Our target is a transcriptional regulator of the XRE family from Burkholderiaceae, or possibly one domain of it.

Here is its sequence: MNKKEIDPWLRGLLAHNLRRIRNEKAVTQEDLSEQCGFHRTYVSQVERCLANVSVDNLQRLAEALEVSPIVLLQPGKPVDDKKRAPSA

We start from this 74-residue minibinder, built around three helices: SEEEYSDEELEEMAEEYLSPYSKEEQEAGVEDYGRLLEELIEYLERTGELEEAKPEVEQNIRFVRKMKEYIERQ

Here is the predicted structure of the unmutated complex.
């Protein structure tokens, strides 16, 4: 029950990875959603930790972003963030 | 750009990701992560991409172990 109504850490991990990679590729949330065949707000919901993400949806997101889907599950960037701003 | 993290770095990341959450939330999230990881490994196997992604997959498996160790220590 609690994990369905609470923003679990996994949603946060996916949200951070998705936002980082999407920004690196200079793609808006709406464009990415539409590119993947989702409703225009889906990527926004994922990045706000409001949506479940299935393997199928990870595959679609990864394909549109031209990365392997396993990258979306990786731990965040290394602690050396002085090298890169989020908008890089 | 996919760097290989040491065991110590993965342990630090596990703590950073998990420490803000209750043990129940930590356990639920690790279970879900593991399920997603298993499904992605099967996908990569079917598409012939597993060998290329193997370093990342092995790192994610090590990360799961570090997260479980963190939770057990709590």
């Amino acid at each position: 029950m609690n994990k369905k109504e609470i923003d679990p850490w996994l949603r946060g991990l996916l949200a951070h990875n998705l936002r980082r990679i999407r920004n690196e590729k200079a793609v808006t949330q709406e464009d990415l959603s539409e590119q993947c065949g989702f409703h225009r707000t889906y990527v926004s919901q994922v990045e706000r930790c409001l949506a479940n993400v299935s393997v199928d949806n990870l595959q679609r997101l990864a394909e549109a972003l031209e990365v392997s889907p396993i990258v979306l599950l990786q731990p965040g960037k290394p602690v050396d963030d002085k090298k890169r701003a989020p908008s890089a | 750009s996919e760097e290989e993290y040491s065991d110590e770095e993965l342990e630090e990341m596990a703590e950073e990701y998990l420490s803000p959450y209750s043990k129940e939330e930590q356990e639920a999230g690790v279970e879900d992560y593991g399920r997603l990881l298993e499904e992605l490994i099967e996908y990569l196997e079917r598409t012939g991409e597993l060998e290329e992604a193997k370093p990342e997959v092995e790192q994610n498996i090590r990360f799961v172990r570090k997260m479980k160790e963190y939770i057990e220590r709590q």

The site on the target is largely hydrophobic. One helix offers P8, W9, L10 and L13, another V55, and a third P69, I70 and L73, which lead into a loop running from Q74 to K77.

Every structure and outcome we discuss is computed, so the rankings reflect predicted interfaces and no measured affinity. All changes are in the binder, and each mutant is made from and compared with the best design so far, which I call the parent.

## Mutant 1: positions 18, 21 and 40

We begin with L18→Y in helix 1, Y21→N in the following loop and L40→W in helix 2. The modelled interface deteriorates sharply. In the parent, L18 and Y21 lie against target W9, while L40 meets target P69, I70 and L73. The mutant cannot be placed reliably, perhaps because both patches are disturbed at once.

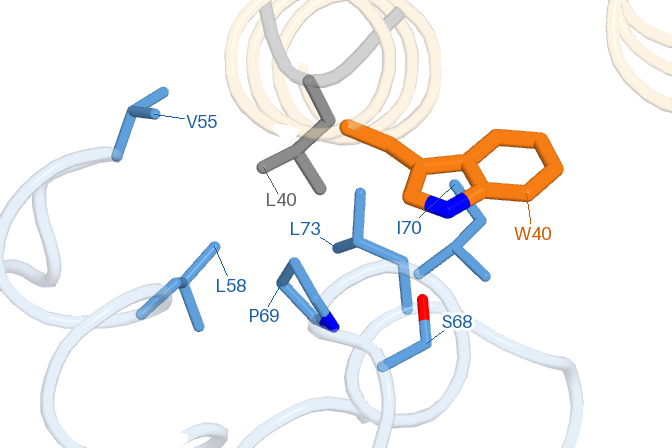
L40→W, laid onto the parent's pose, with the old side chain gray, the new one orange and target residues, including P69, I70 and L73, blue. Only one of the repeated predictions is pictured each time, with dashes for its possible hydrogen bonds; the text follows the consensus of the predictions, so the two can differ.

## Mutant 2: positions 33 and 53

Now take Y33→D in helix 2 with A53→G in helix 3. This mutant ranks far lower. Y33 normally spans target W9, L10 and L73 and hydrogen-bonds to that last residue's backbone, whereas A53 only grazes target I70. We have no trustworthy new pose, but a carboxylate probably suits this greasy surface poorly, and glycine may loosen its helix.

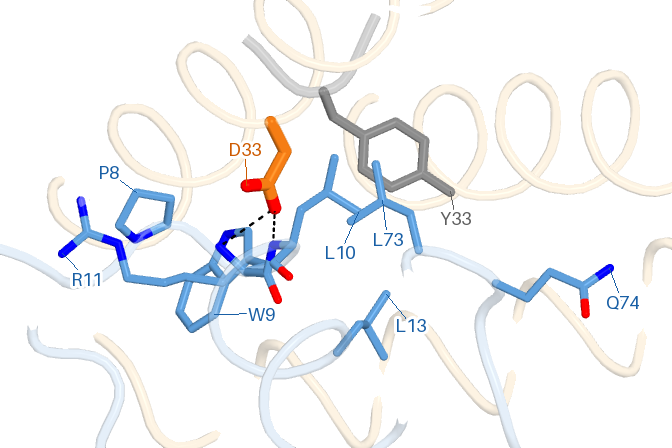
Y33→D beside target W9, L10, L13 and L73.

## Mutant 3: positions 18 and 30

With L18→V in helix 1 and V30→A in helix 2, the modelled interaction gets weaker. Both original side chains rest on target W9. V18 still reaches it, but A30 hardly does. Thinner cover over that ring may outweigh new contacts with target V55 and L58.

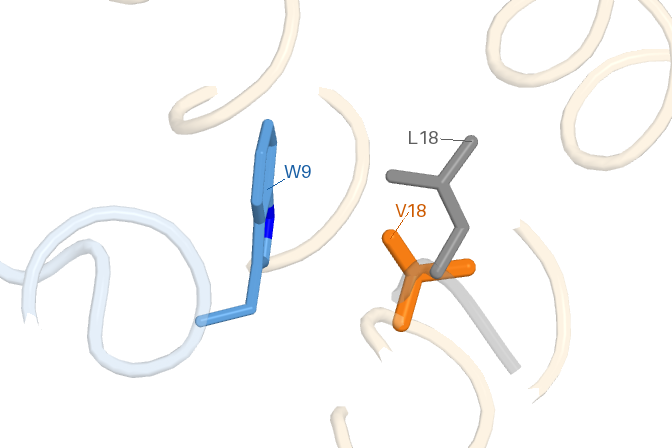
L18→V next to target W9.

## Mutant 4: positions 21, 26 and 63

Combining Y21→L with Q26→W in helix 2 and F63→W in helix 3 is predicted to impair binding. W63 keeps target P75 and adds target W9 and L13, but L21 gives up target P8 and W26 finds no lasting partner. Binder L18 and V30 also leave target W9, and binder Y17 loses its hydrogen bond, so the gains seem to come at the expense of existing contacts.

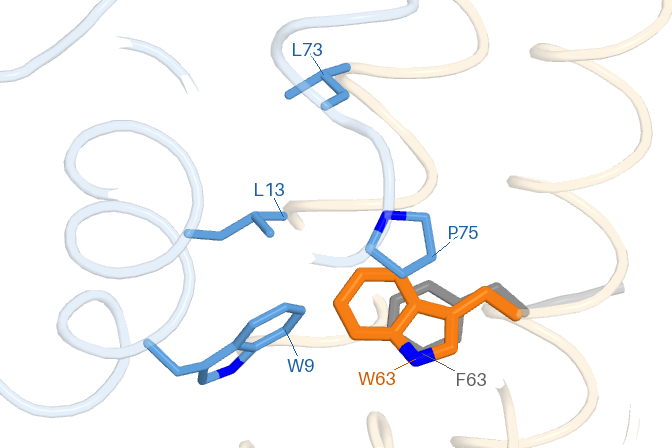
F63→W among target W9, L13, L73 and P75.

## Mutant 5: position 17

Here we have a single change in helix 1, Y17→R. The modelled interface improves, and this becomes the parent. Like tyrosine, arginine lies against target L13 and hydrogen-bonds to the backbone of target G76. It drops target P75, while binder L36 picks up target V55. The more flexible side chain may let the binder settle better, though the contacts alone don't establish that.

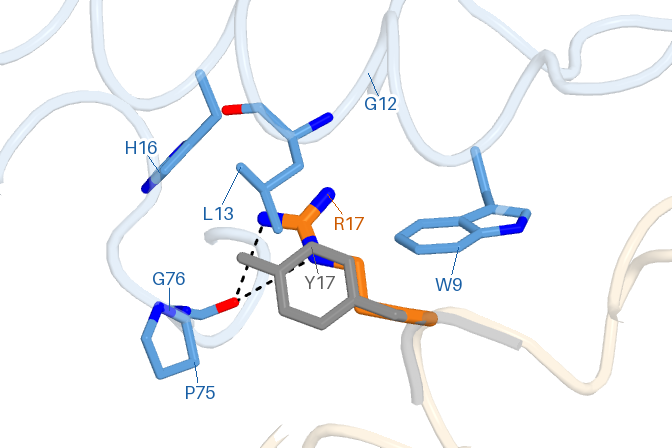
Y17→R near target L13, H16, P75 and G76.

## Mutant 6: position 56

What about E56→Y, in helix 3? The ranking hardly moves, so we keep the parent. Glutamate touches target I70, and tyrosine extends to target V71 as well, with no evident benefit.

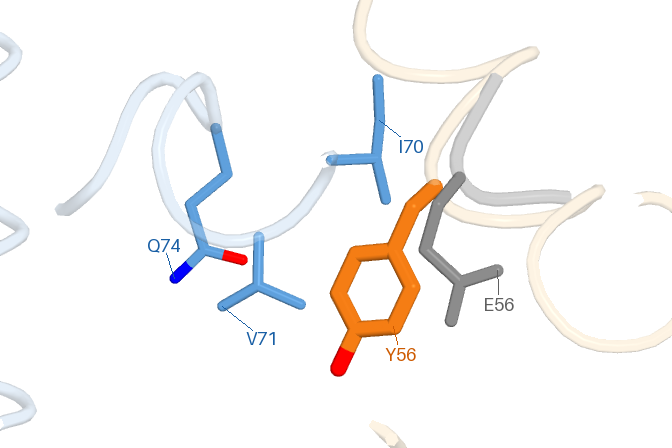
E56→Y alongside target I70, V71 and Q74.

## Mutant 7: positions 13, 30 and 33

Next come M13→Q in helix 1, with V30→Q and Y33→I in helix 2. Together they are predicted to destabilize the complex severely. Q13 trades target P75 and K77 for a hydrogen bond to the target's G76 backbone, and Q30 scarcely reaches target W9. I33 retains target W9 and L10 but loses target L13 and L73, hydrogen bond included. Losing tyrosine's reach is a plausible cause, though it isn't isolated.

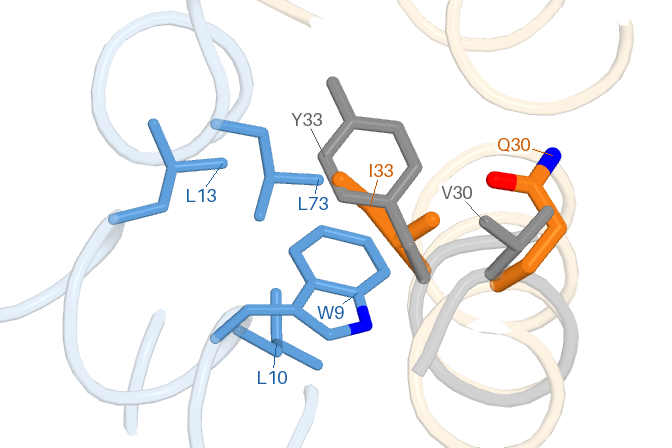
Y33→I and V30→Q with target W9, L10, L13 and L73.

## Mutant 8: position 21

The loop change Y21→I, on its own, ranks lower. Tyrosine covers target P8 and W9. Isoleucine keeps only the tryptophan, and binder V30 loses its contact with that ring. This suggests that hydrophobicity isn't enough here and that shape matters too.

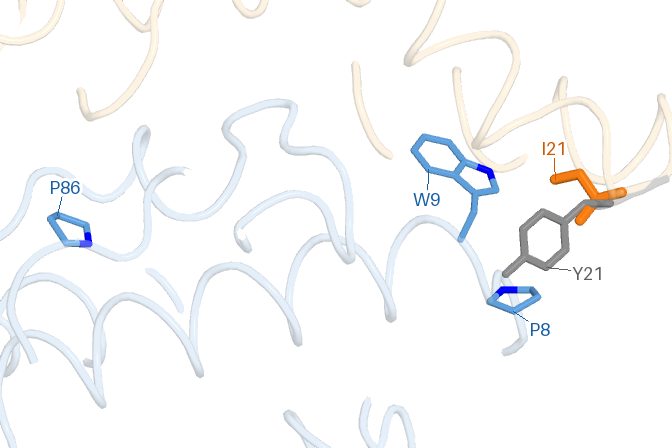
Y21→I beside target P8 and W9.

## Mutant 9: positions 12, 25 and 40

When E12→L in helix 1 joins E25→M and L40→I in helix 2, the modelled interaction gets much weaker. In the parent, E12 has no regular partner, E25 touches target P8, and L40 sits on target P69, I70 and L73. No dependable pose emerges for the mutant, so its contacts can't tell us why.

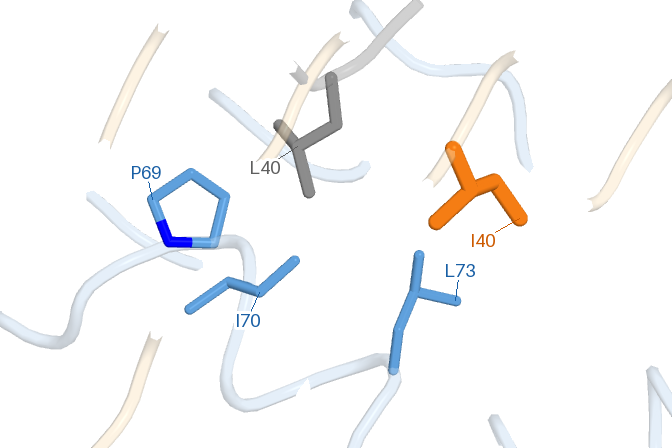
L40→I, laid onto the parent's pose, by target P69, I70 and L73.

## Mutant 10: positions 16 and 32

Consider E16→A in helix 1 and D32→G in helix 2. The modelled interface deteriorates badly. A16 settles against target P78, which E16 only brushed. G32 removes a negative charge close to target D7 and just skims target L10. These contacts don't explain the drop, although glycine could make helix 2 less stable.

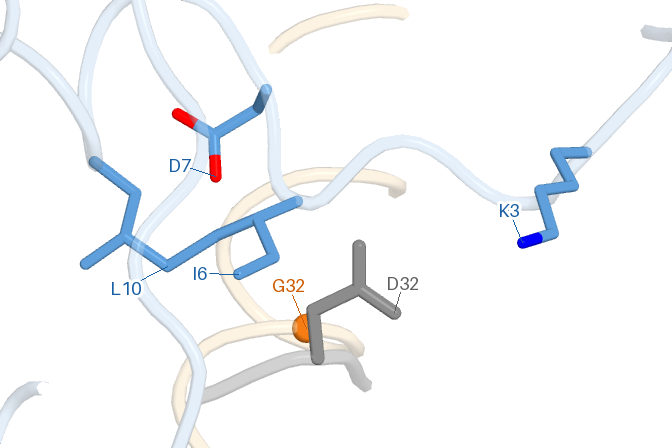
D32→G near target D7 and L10.

## Mutant 11: positions 32 and 60

Now we pair D32→E with N60→A in helix 3. The modelled interaction gets much stronger, and both changes carry forward. Aspartate sat near the like charge of target D7, while the longer glutamate lies against target L10. A60, like the asparagine, makes only glancing contact, but binder E56 and Q59 gain hydrogen bonds to target Q74. Eased repulsion and a closer fit of helix 3 may both contribute.

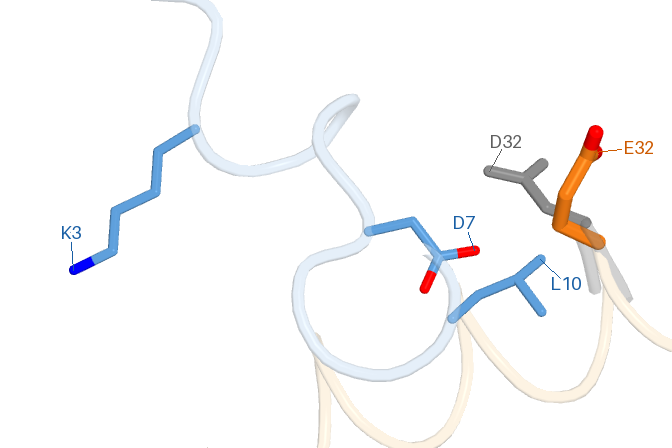
D32→E with target K3, D7 and L10.

## Mutant 12: position 56

On this parent, E56→Y comes up again. Predicted binding is essentially unchanged, and glutamate stays. Either residue touches target I70 and Q74. The hydrogen bond to the latter comes from the binder's backbone, which is presumably why it survives the swap.

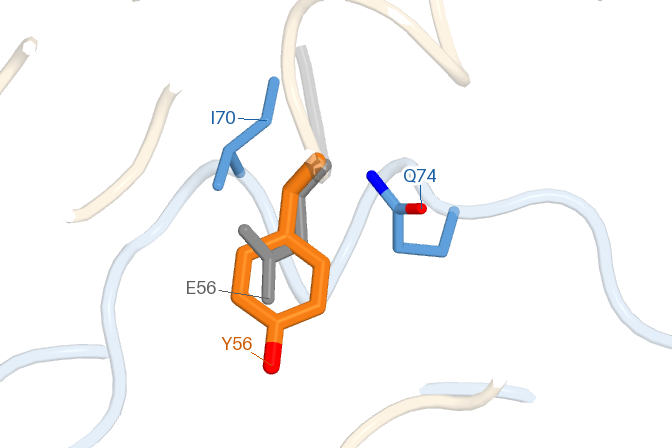
E56→Y against target I70 and Q74.

## Mutant 13: positions 21 and 29

Y21→W in the loop, with G29→K in helix 2, is predicted to impair binding. Where glycine hardly met the target, K29 forms a salt bridge with target D7 and touches target W9. But W21 loses tyrosine's hold on target P8 and W9, and binder L18 and V30 leave that tryptophan too. The new contacts apparently don't make up for the disrupted cluster.

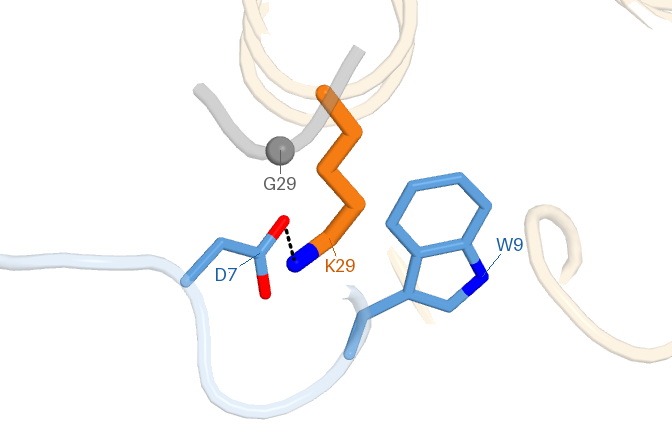
G29→K beside target D7 and W9.

## Mutant 14: positions 40, 41 and 67

This mutant carries L40→V and I41→T in helix 2, plus M67→L in helix 3. It ranks higher and becomes the parent. V40 still meets target P69, I70 and L73, L67 still meets target W9, and position 41 remains off the interface. A subtler fit is possible, but unchanged partners leave the gain unexplained.

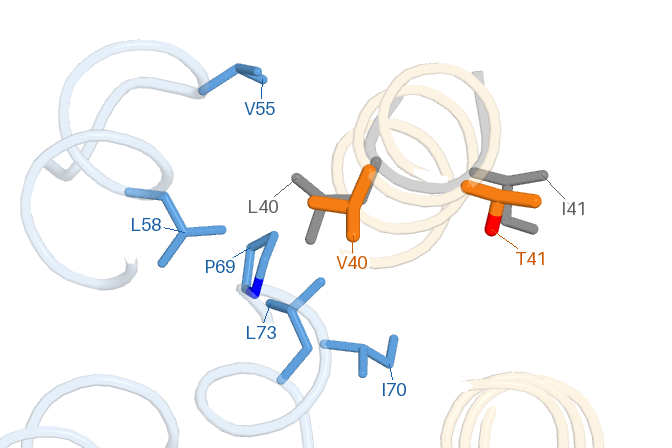
L40→V and I41→T with target P69, I70 and L73.

## Mutant 15: position 36

With L36→M in helix 2, the modelled interface holds level, and we keep leucine. Methionine preserves the contacts with target V55 and L73 and adds target L58. Either hydrophobic side chain seems adequate.

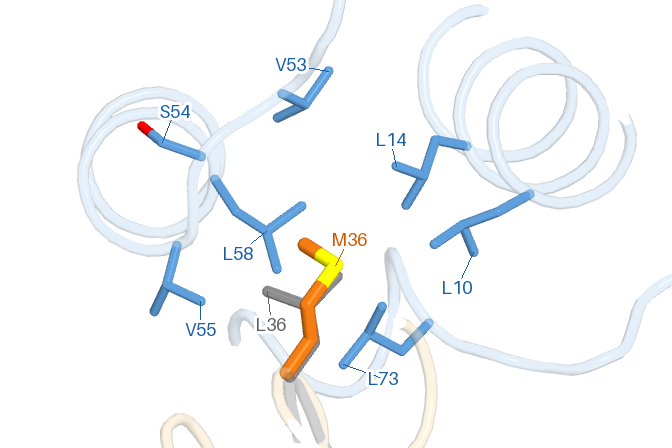
L36→M among target V55, L58 and L73.

## Mutant 16: positions 5, 24 and 25

Y5→V in the opening loop comes with E24→D and E25→L in helix 2. The set is predicted to destabilize the complex. L25 keeps target P8, but V5 loses target P75, D24 loses a faint touch on target I6, and binder E2 leaves target V71. My guess is that tyrosine helps anchor the opening loop.

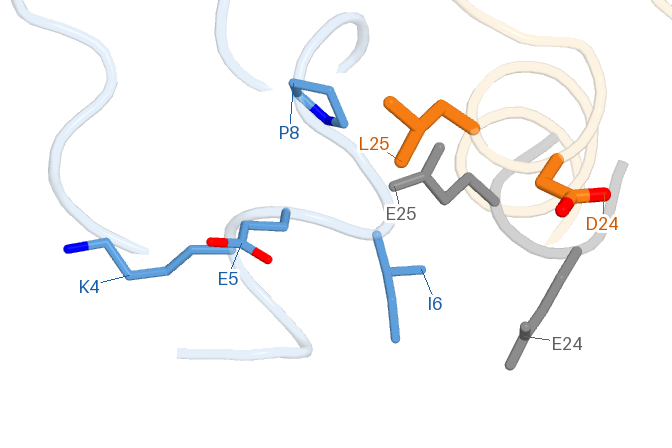
E25→L and E24→D near target I6 and P8.

## Mutant 17: position 3

E3→I, also in the opening loop, ranks about the same and isn't kept. Neither side chain has a steady partner on the target, so the added hydrophobic surface probably goes unused.

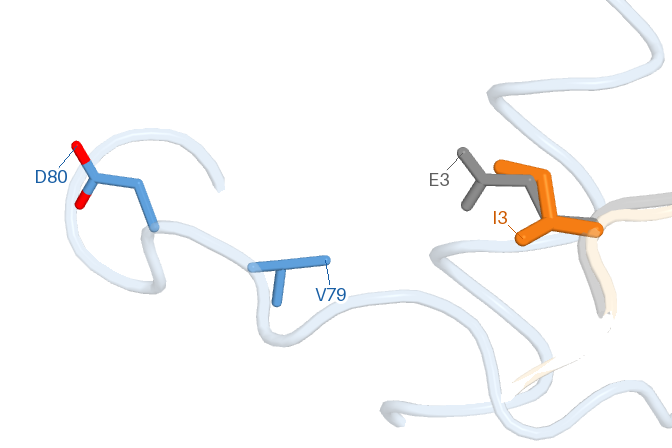
E3→I with target V79 and D80.

## Mutant 18: positions 13, 17 and 40

Take M13→I and R17→W in helix 1, with V40→L in helix 2. The modelled interaction is about as strong as before, so the parent stands. W17 adds target G12 and H16 to arginine's contact with target L13. Meanwhile I13 largely lets go of target P75 through K77, and L40 loses target I70. Gains and losses may cancel.

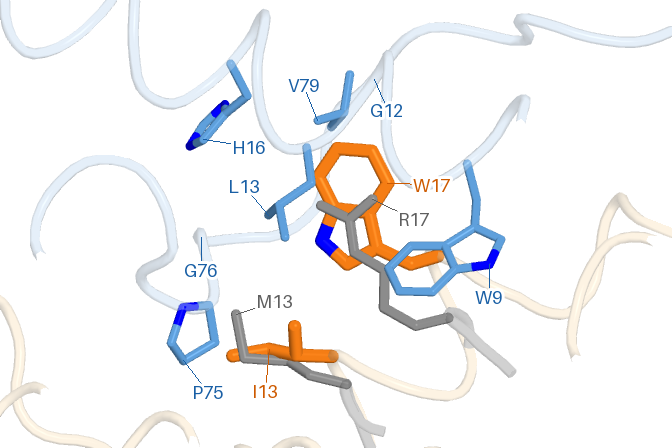
R17→W and M13→I near target G12, L13, H16, P75 and G76.

## What the predictions favor

The best design overall carries Y17→R, D32→E, L40→V, I41→T, N60→A and M67→L. It ranks far higher than the start, and its interface is predicted with confidence.

Its sequence is: SEEEYSDEELEEMAEERLSPYSKEEQEAGVEEYGRLLEEVTEYLERTGELEEAKPEVEQAIRFVRKLKEYIERQ

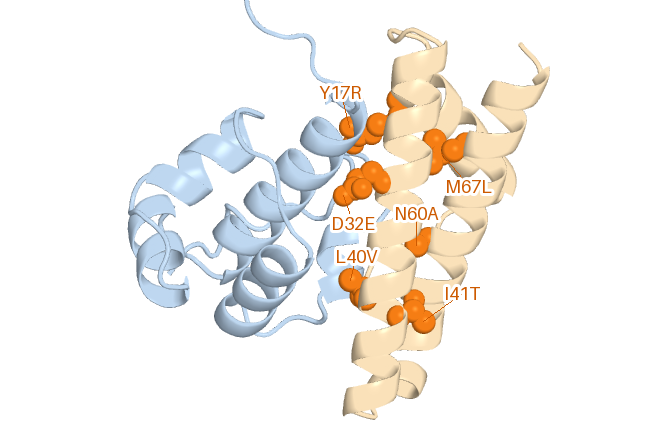
The whole final complex, with the target pale blue, the binder pale orange and side chains that differ from the start as orange spheres.

So what does this target want? The predictions favor a hydrophobic collar around target W9, supplied by binder L18, Y21, V30, Y33 and L67. Tyrosine is preferred at 21, where it also covers target P8, and at 33, where it hydrogen-bonds to the target's L73 backbone. Every mutant replacing either ranks lower, though only Y21→I is tested alone.

Against target V55, P69, I70 and L73, the models favor moderate aliphatic side chains: leucine or methionine at binder position 36, and valine or leucine at 40. They surround target P75 with binder Y5, L10, M13 and F63, and give target Q74 hydrogen bonds from helix 3. Arginine is preferred to tyrosine at binder position 17, and glutamate at 32 is favored together with alanine at 60.

As for what to avoid, mostly on the evidence of combined changes, the predictions argue against small or polar replacements in the collar, added bulk that displaces its members, and glycine at binder position 32.